User: How can an antibody grip a site that mixes exposed hydrophobic side chains, backbone groups seeking hydrogen bonds, and charges of both signs? The target is a DUF1902 domain-containing protein from Candidatus Zambryskibacteria.

Target: MKNIIHFSVSKEGKFYIASAINFAIITQARTLDDLAKNIQEAVEVHFHGENIKELGFSPKPSILANIELPAHV

Starting Fv: VH: QVQLQQSGAELVRAGSSVKMSCKASGYSITKIYLNWVKQRPGQGLEWIGYIYSYKGEISYNEKFKGKTTLTVDRSSSTAYMQLRSLTSEDAAVYFCARGLLYPPEGTPSILDSWGQGTTLTVSS VL: DIQMTQTTSSLSASLGDRVTISCRASQDIDGMLNWYQQKPDGTVKLLIYYASILQSGVPSRFSGSGSGTDYSLTISNLEHEDIATYFCQQIYGGTATFGGGTKLEIK

Backbone model:
Amino acid sequence: MKNIIHFSVSKEGKFYIASAINFAIITQARTLDDLAKNIQEAVEVHFHGENIKELGFSPKPSILANIELPAHV
Amino acid sequence: QVQLQQSGAELVRAGSSVKMSCKASGYSITKIYLNWVKQRPGQGLEWIGYIYSYKGEISYNEKFKGKTTLTVDRSSSTAYMQLRSLTSEDAAVYFCARGLLYPPEGTPSILDSWGQGTTLTVSS
Amino acid sequence: DIQMTQTTSSLSASLGDRVTISCRASQDIDGMLNWYQQKPDGTVKLLIYYASILQSGVPSRFSGSGSGTDYSLTISNLEHEDIATYFCQQIYGGTATFGGGTKLEIK
Repeated sequence: MKNIIHFSVSKEGKFYIASAINFAIITQARTLDDLAKNIQEAVEVHFHGENIKELGFSPKPSILANIELPAHV
Repeated sequence: QVQLQQSGAELVRAGSSVKMSCKASGYSITKIYLNWVKQRPGQGLEWIGYIYSYKGEISYNEKFKGKTTLTVDRSSSTAYMQLRSLTSEDAAVYFCARGLLYPPEGTPSILDSWGQGTTLTVSS
Repeated sequence: DIQMTQTTSSLSASLGDRVTISCRASQDIDGMLNWYQQKPDGTVKLLIYYASILQSGVPSRFSGSGSGTDYSLTISNLEHEDIATYFCQQIYGGTATFGGGTKLEIK
């Protein structure tokens, strides 16, 4: 059973790009706040009307987004 | 994984209308930003618009406003595009394609799954 | 609208070659560029998005690069299955626009 839904986040120009590791889901936003909203909504839509256990997830999975930021060194 | 199956080739008289379909399987059509793209023979691609029925959102390329109407039938998981007042300029192959889930509204999208295309021929 | 230009409309190469297909934007598009492959039977497939990110299931011999106004798609070790027309697409501006395409043939 999967307790965590994983997203990999990078910044491409003016946009943050989030790609789900467990699903074929890509979303984008100009700010991290909006990206977090888009990620949550994408997960909600993906699971809407689905049996989450049959997809291999625990009943209340959390979302972990790994964000790669450039270091200014 | 989404699969998009488009309706068959159409031969339609100039001045009339045509309605073509794009059926989604493997994913609900309501959860897709469903885009339409035009390709004239030997020419490039033109984005027509998208429909996102989960939020009731429709976006048209200004060039195609008034020419096209995009709809979705949720029960059959099928999107439709209607073209009106057909001319020889409308003869083309038309594709449906899935865009990125949740891009900013009205923003162009990355088209990651394409239907096979529907060929439209317009007779005089 | 942002105009996308692929000045090479047709390209011939040999099996095993390394080929580069170019795409130029009429203004800076900040890397917001995708590449598509259209096979001779008309089927279309996404290859690369955001200039350099390879779509899942696409062979690693495909790569994308570029910034600002100038972008390219590189195919290493050319195979028969790579016979296709290649289109770039900008997604920076409100209306997505495509290049005119570059047809790749094997000689």

Expert: It has to cover the nonpolar surface without stranding polar groups. Every structure here is computed, and every verdict on binding comes from a prediction, not a measurement. H: and L: mark the antibody's heavy and light chains, each numbered sequentially; target residues have no prefix. Replacements carry forward only when a variant beats the running best.

User: What about H:Y102F with L:Y49E? H:Y102, in CDR-H3, makes a backbone hydrogen bond to T27 and rests on E41, A42 and V45; framework L:Y49 lies against I26.

Expert: Predicted binding is about the same, so the start remains the running best. H:F102 keeps the T27 bond and trades its helix contacts for I25 and a backbone bond with I26, while L:E49 only grazes I26. Gains may offset losses.

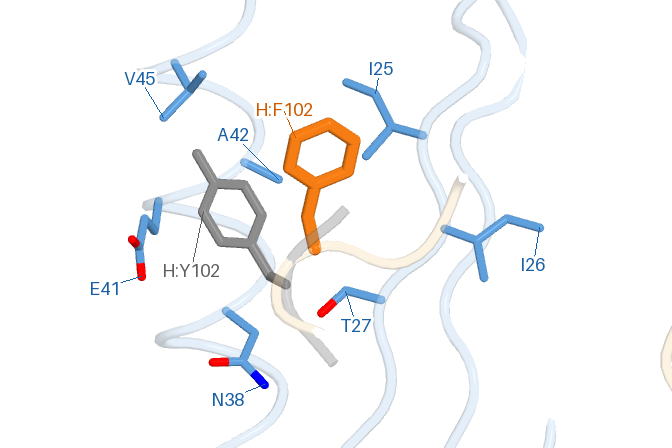
H:Y102F near I25, I26, T27 and V45, with the old side chain gray, the new one orange and target residues blue. The close-ups each come from a single predicted structure, whose polar contacts are dashed; only those that persist from model to model count as bonds in the text.

User: And H:R98F with H:L100I, both in CDR-H3? The arginine brushes A24, and the leucine sits on I26.

Expert: This variant scores level with the start. Both new residues contact A24, and H:I100 stays on I26, adding a backbone bond. The contacts don't explain why no gain follows.

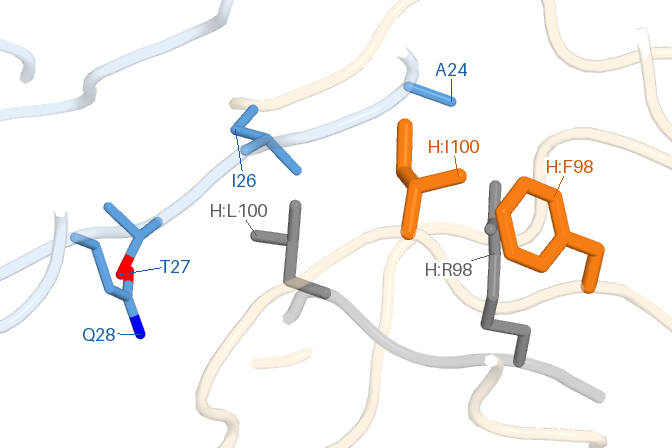
H:L100I and H:R98F beside A24, I26, T27 and Q28.

User: H:P104 skims Q28, and L:D30 in CDR-L1 hydrogen-bonds to the K14 backbone. What do H:P104D and L:D30S do?

Expert: The modelled interface holds steady. H:D104 has no lasting contact and L:S30 only brushes E12, G13 and K14, so the K14 bond seems dispensable in this setting.

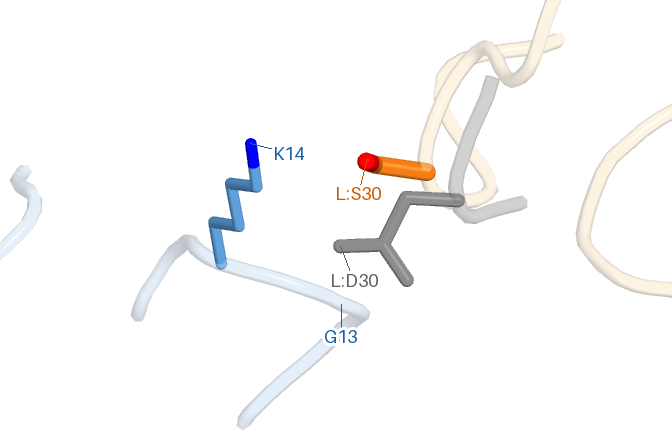
L:D30S next to G13 and K14.

User: What of H:I32K with L:M32Q? H:I32 in CDR-H1 has no steady contact, while L:M32 leans on F15.

Expert: Predicted binding is stronger, making this the running best. H:K32 reaches A24 and bonds to its backbone, and L:Q32 stays on F15. Elsewhere, L:Y49 bonds to S19 and L:S52 to E12, though the salt bridge from H:K55 to E41 goes. Lysine plausibly helps by supplying a donor that isoleucine lacks, but neither replacement is tested alone.

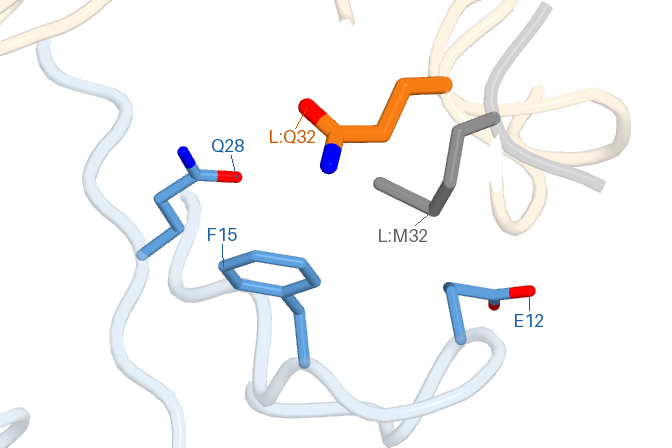
L:M32Q among E12, F15 and Q28.

User: From there, H:Y54H and L:Y49R? H:Y54 in CDR-H2 covers V45 and H48; L:Y49 meets S19 and I26.

Expert: Predicted binding hardly moves. Both newcomers keep those contacts, which may be enough, although L:Y50 and L:S52 let go of E12.

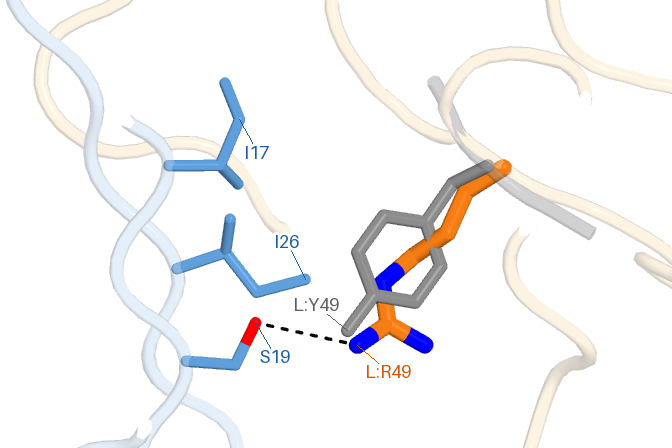
L:Y49R with I17, S19 and I26.

User: Suppose H:Y54R accompanies H:Y102F. The first tyrosine covers V45 and H48; the second has backbone bonds to I26 and T27 and lies along the helix.

Expert: The modelled interface deteriorates. H:F102 preserves those contacts, but H:R54 loses H48. Since histidine is tolerated there, position H:54 may prefer a flat ring.

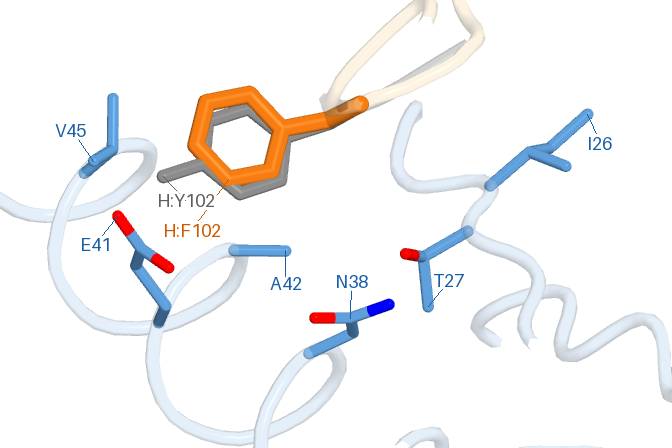
H:Y102F amid I26, T27, E41, A42 and V45.

User: How about H:S28D with H:L101M? The CDR-H1 serine has no stable partner, and the CDR-H3 leucine touches I26, T27 and Q28.

Expert: The pair is predicted to stabilize the complex and joins the running best. Local contacts don't explain it: H:D28 sits near the like-charged E50, and H:M101 retains only Q28. The benefit may be indirect, as H:P103 gains a backbone bond to Q28 and contact with N38, and H:K55 regains E41.

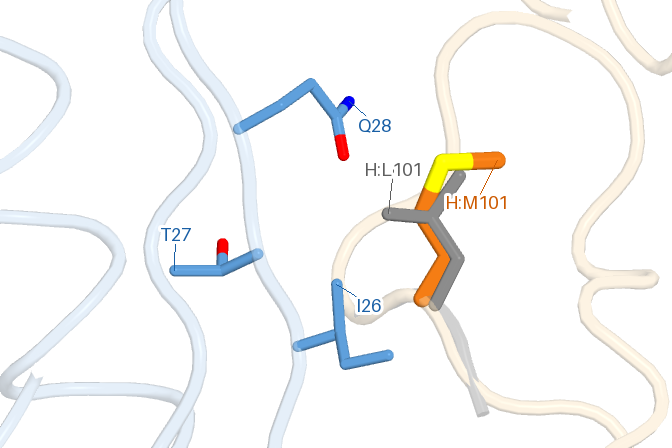
H:L101M alongside I26, T27 and Q28.

User: H:Y52 in CDR-H2 grazes V45, and L:I91 in CDR-L3 has no steady contact. What happens with H:Y52F and L:I91V?

Expert: This variant scores below the running best. H:F52 settles onto V45 and L:V91 stays uninvolved, but the contacts just gained by H:P103 and H:K55 disappear, perhaps outweighing the added packing.

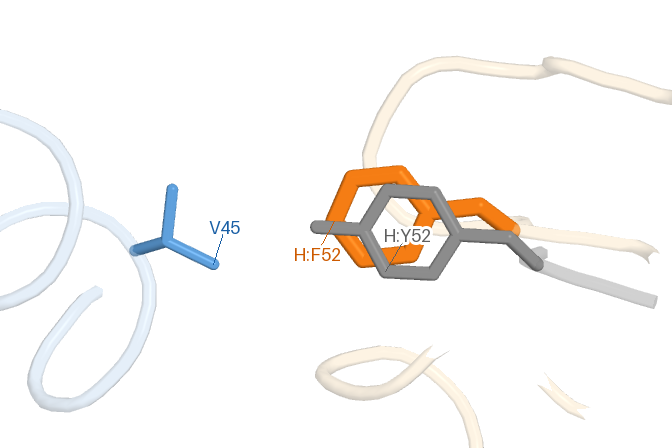
H:Y52F beside V45.

User: And H:K31S with H:P104N? H:K31 in CDR-H1 lies against H46 and H48, bonds to their backbones and forms a salt bridge with E50. The proline skims Q28.

Expert: Predicted binding is far weaker. H:S31 merely brushes V45 and H46, and H:N104 finds no partner. Serine is short and uncharged, so losing the lysine's network is the likely cause, especially as an earlier variant tolerates losing the proline.

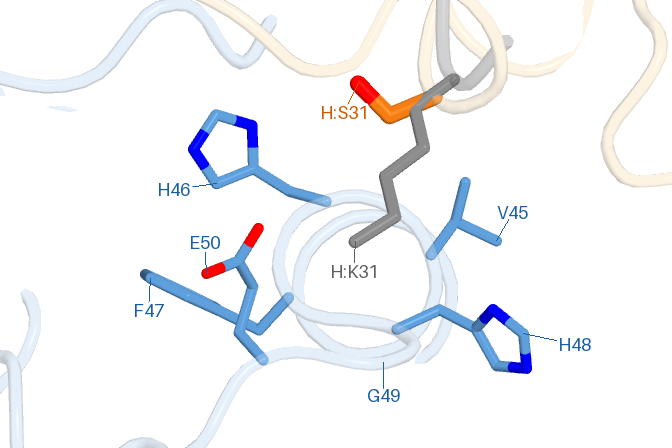
H:K31S facing the target stretch from V45 to E50.

User: What about L:D30Y and L:Y50W? The aspartate bonds to the K14 backbone and touches F15; the CDR-L2 tyrosine rests on E12 and I17.

Expert: The modelled interface deteriorates sharply. L:Y30 loses the bond, L:W50 shifts from E12 toward I26 and Q28, and L:Q32 leaves F15. The larger rings may displace the light chain.

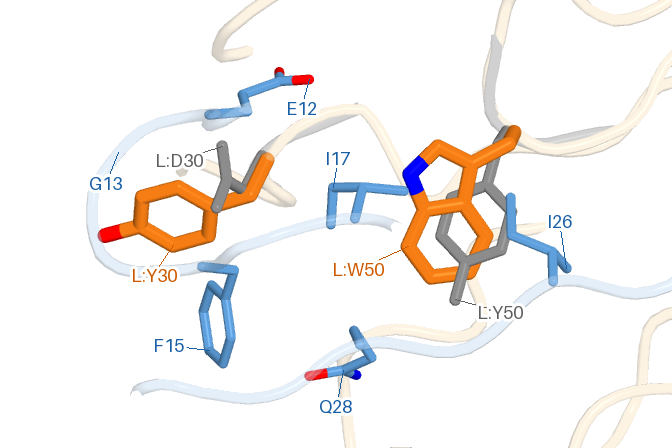
L:D30Y and L:Y50W near E12, F15, I17, I26 and Q28, with the old binder overlaid on the new pose.

User: In CDR-H2, what follows from H:Y52S and H:Y54M, where one tyrosine grazes V45 and the other covers V45 and H48?

Expert: The variant is predicted to bind much more weakly. Neither new residue holds a contact. Methionine is hydrophobic, so ring shape may matter beyond greasiness.

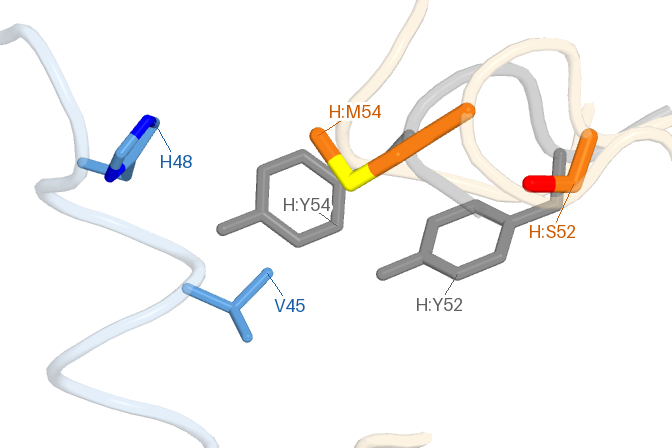
H:Y54M and H:Y52S by V45 and H48.

User: Take H:Y54Q, at that same V45 and H48 contact, with H:E105M. The CDR-H3 glutamate lies on F15 and forms a salt bridge with R30.

Expert: That scores far below the running best. H:Q54 only skims its partners, and H:M105 moves to Q28. Losing the ring and the charge pair could both contribute.

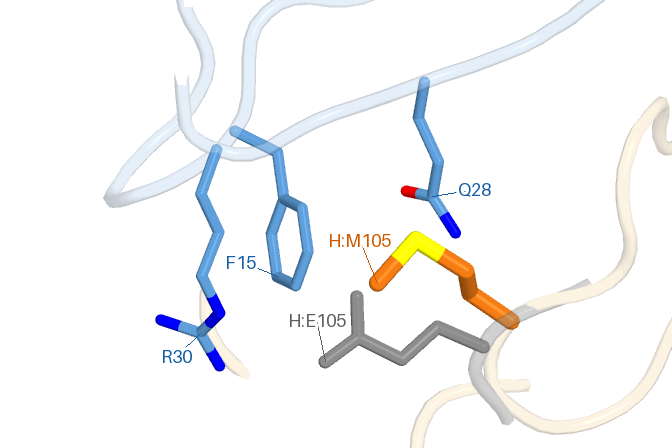
H:E105M with F15, Q28 and R30.

User: How do H:M101F and L:D30E fare? The methionine touches Q28, and the aspartate holds K14 and F15.

Expert: They are predicted to destabilize the complex greatly. H:F101 keeps Q28, but H:P103 loses its bond there. L:E30 still touches K14, without the hydrogen bond or F15. Extra bulk and length may spoil the bonding geometry.

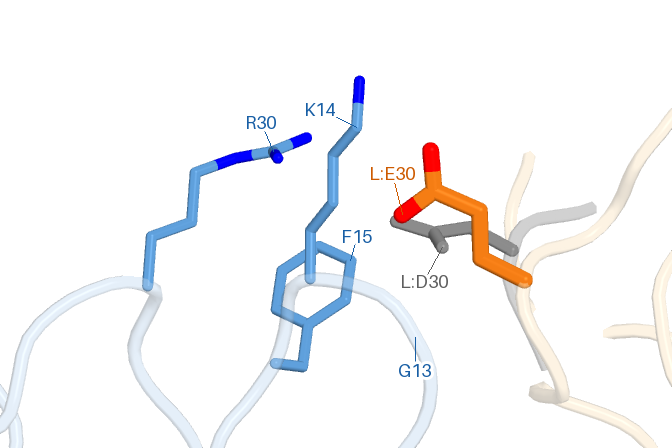
L:D30E near G13, K14, F15 and R30.

User: And H:Y52N with L:I53V? The tyrosine brushes V45, while the CDR-L2 isoleucine sits against E12 and I17.

Expert: Much weaker binding is predicted. H:N52 still brushes V45, but L:V53 loses both partners, and CDR-H1 contacts rearrange. Valine may be too short, and the tyrosine may support neighboring loops.

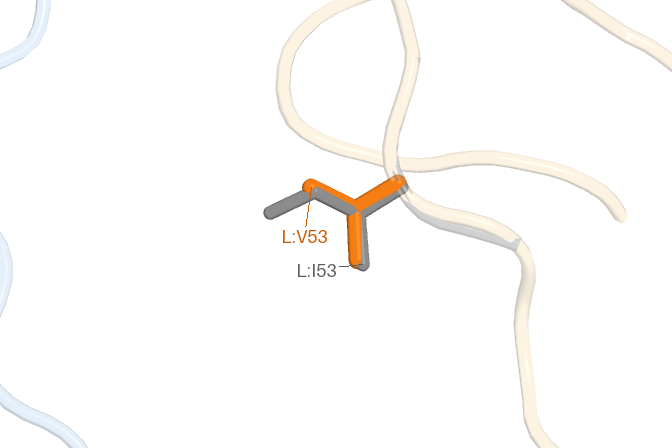
L:I53V with the old binder overlaid on the new pose and no target residue near enough to draw.

User: What of H:P103L and H:P108V in CDR-H3? H:P103 has its Q28 backbone bond and N38 contact; H:P108 has no steady partner.

Expert: Predicted binding is weaker. H:L103 touches Q28 without bonding and leaves N38, while H:V108 stays unengaged. The prolines' rigidity may help shape the loop.

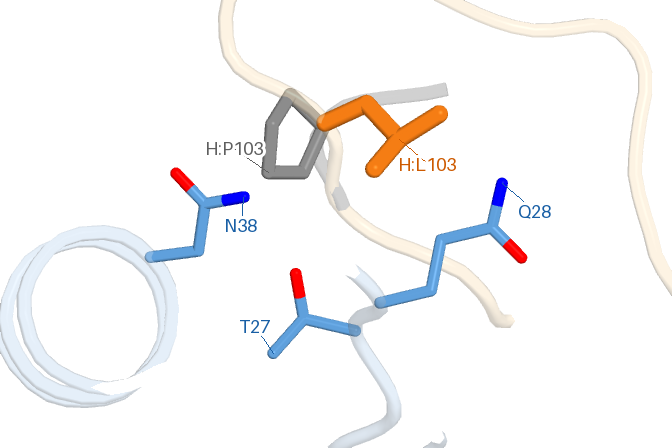
H:P103L beside T27, Q28 and N38.

User: H:E105 engages F15 and R30, and L:Y49 engages S19 and I26. What do H:E105Y and L:Y49V give?

Expert: The modelled interface deteriorates greatly. H:Y105 contacts F15 and Q28 but cannot form the salt bridge, and L:V49 loses contact. Other variants tolerate replacing L:Y49, which hints at the missing charge without isolating it.

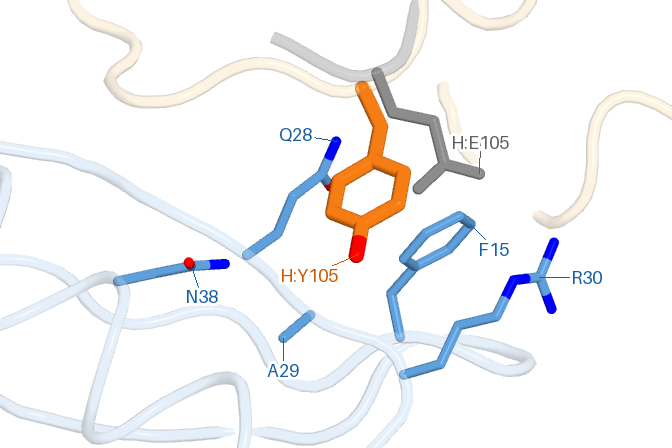
H:E105Y among F15, Q28, R30 and N38.

User: Which design is best overall?

Expert: The one carrying H:S28D, H:I32K, H:L101M and L:M32Q. It scores far above the start, with moderate confidence in its predicted interface.

Final Fv: VH: QVQLQQSGAELVRAGSSVKMSCKASGYDITKKYLNWVKQRPGQGLEWIGYIYSYKGEISYNEKFKGKTTLTVDRSSSTAYMQLRSLTSEDAAVYFCARGLMYPPEGTPSILDSWGQGTTLTVSS VL: DIQMTQTTSSLSASLGDRVTISCRASQDIDGQLNWYQQKPDGTVKLLIYYASILQSGVPSRFSGSGSGTDYSLTISNLEHEDIATYFCQQIYGGTATFGGGTKLEIK

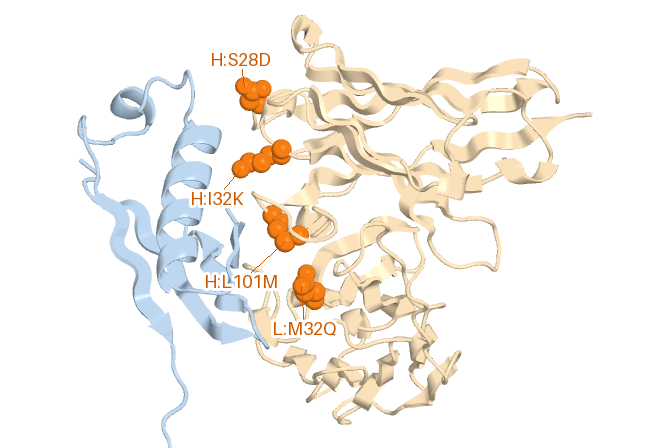
The final complex, target pale blue and binder pale orange, with side chains that differ from the start as orange spheres.

User: What does this target want from a binder?

Expert: The predictions favor a CDR-H3 that makes backbone bonds along I26, T27 and Q28 through H:Y102 and H:P103, with an aliphatic side chain at H:100 covering I26. Around it, they favor a ring at H:54 over V45 and H48, lysines at H:31 and H:32 reaching target backbone, and salt bridges from H:K31 to E50, H:K55 to E41 and H:E105 to R30. On the light chain, they favor a short polar residue at L:30, with L:Y50 and L:I53 against E12 and I17.

They argue against removing the charge at H:31 or H:105, enlarging L:30, giving up the ring at H:54, or replacing H:Y52 despite its light contact. Because the replacements all come in pairs, these single-position preferences remain inferences.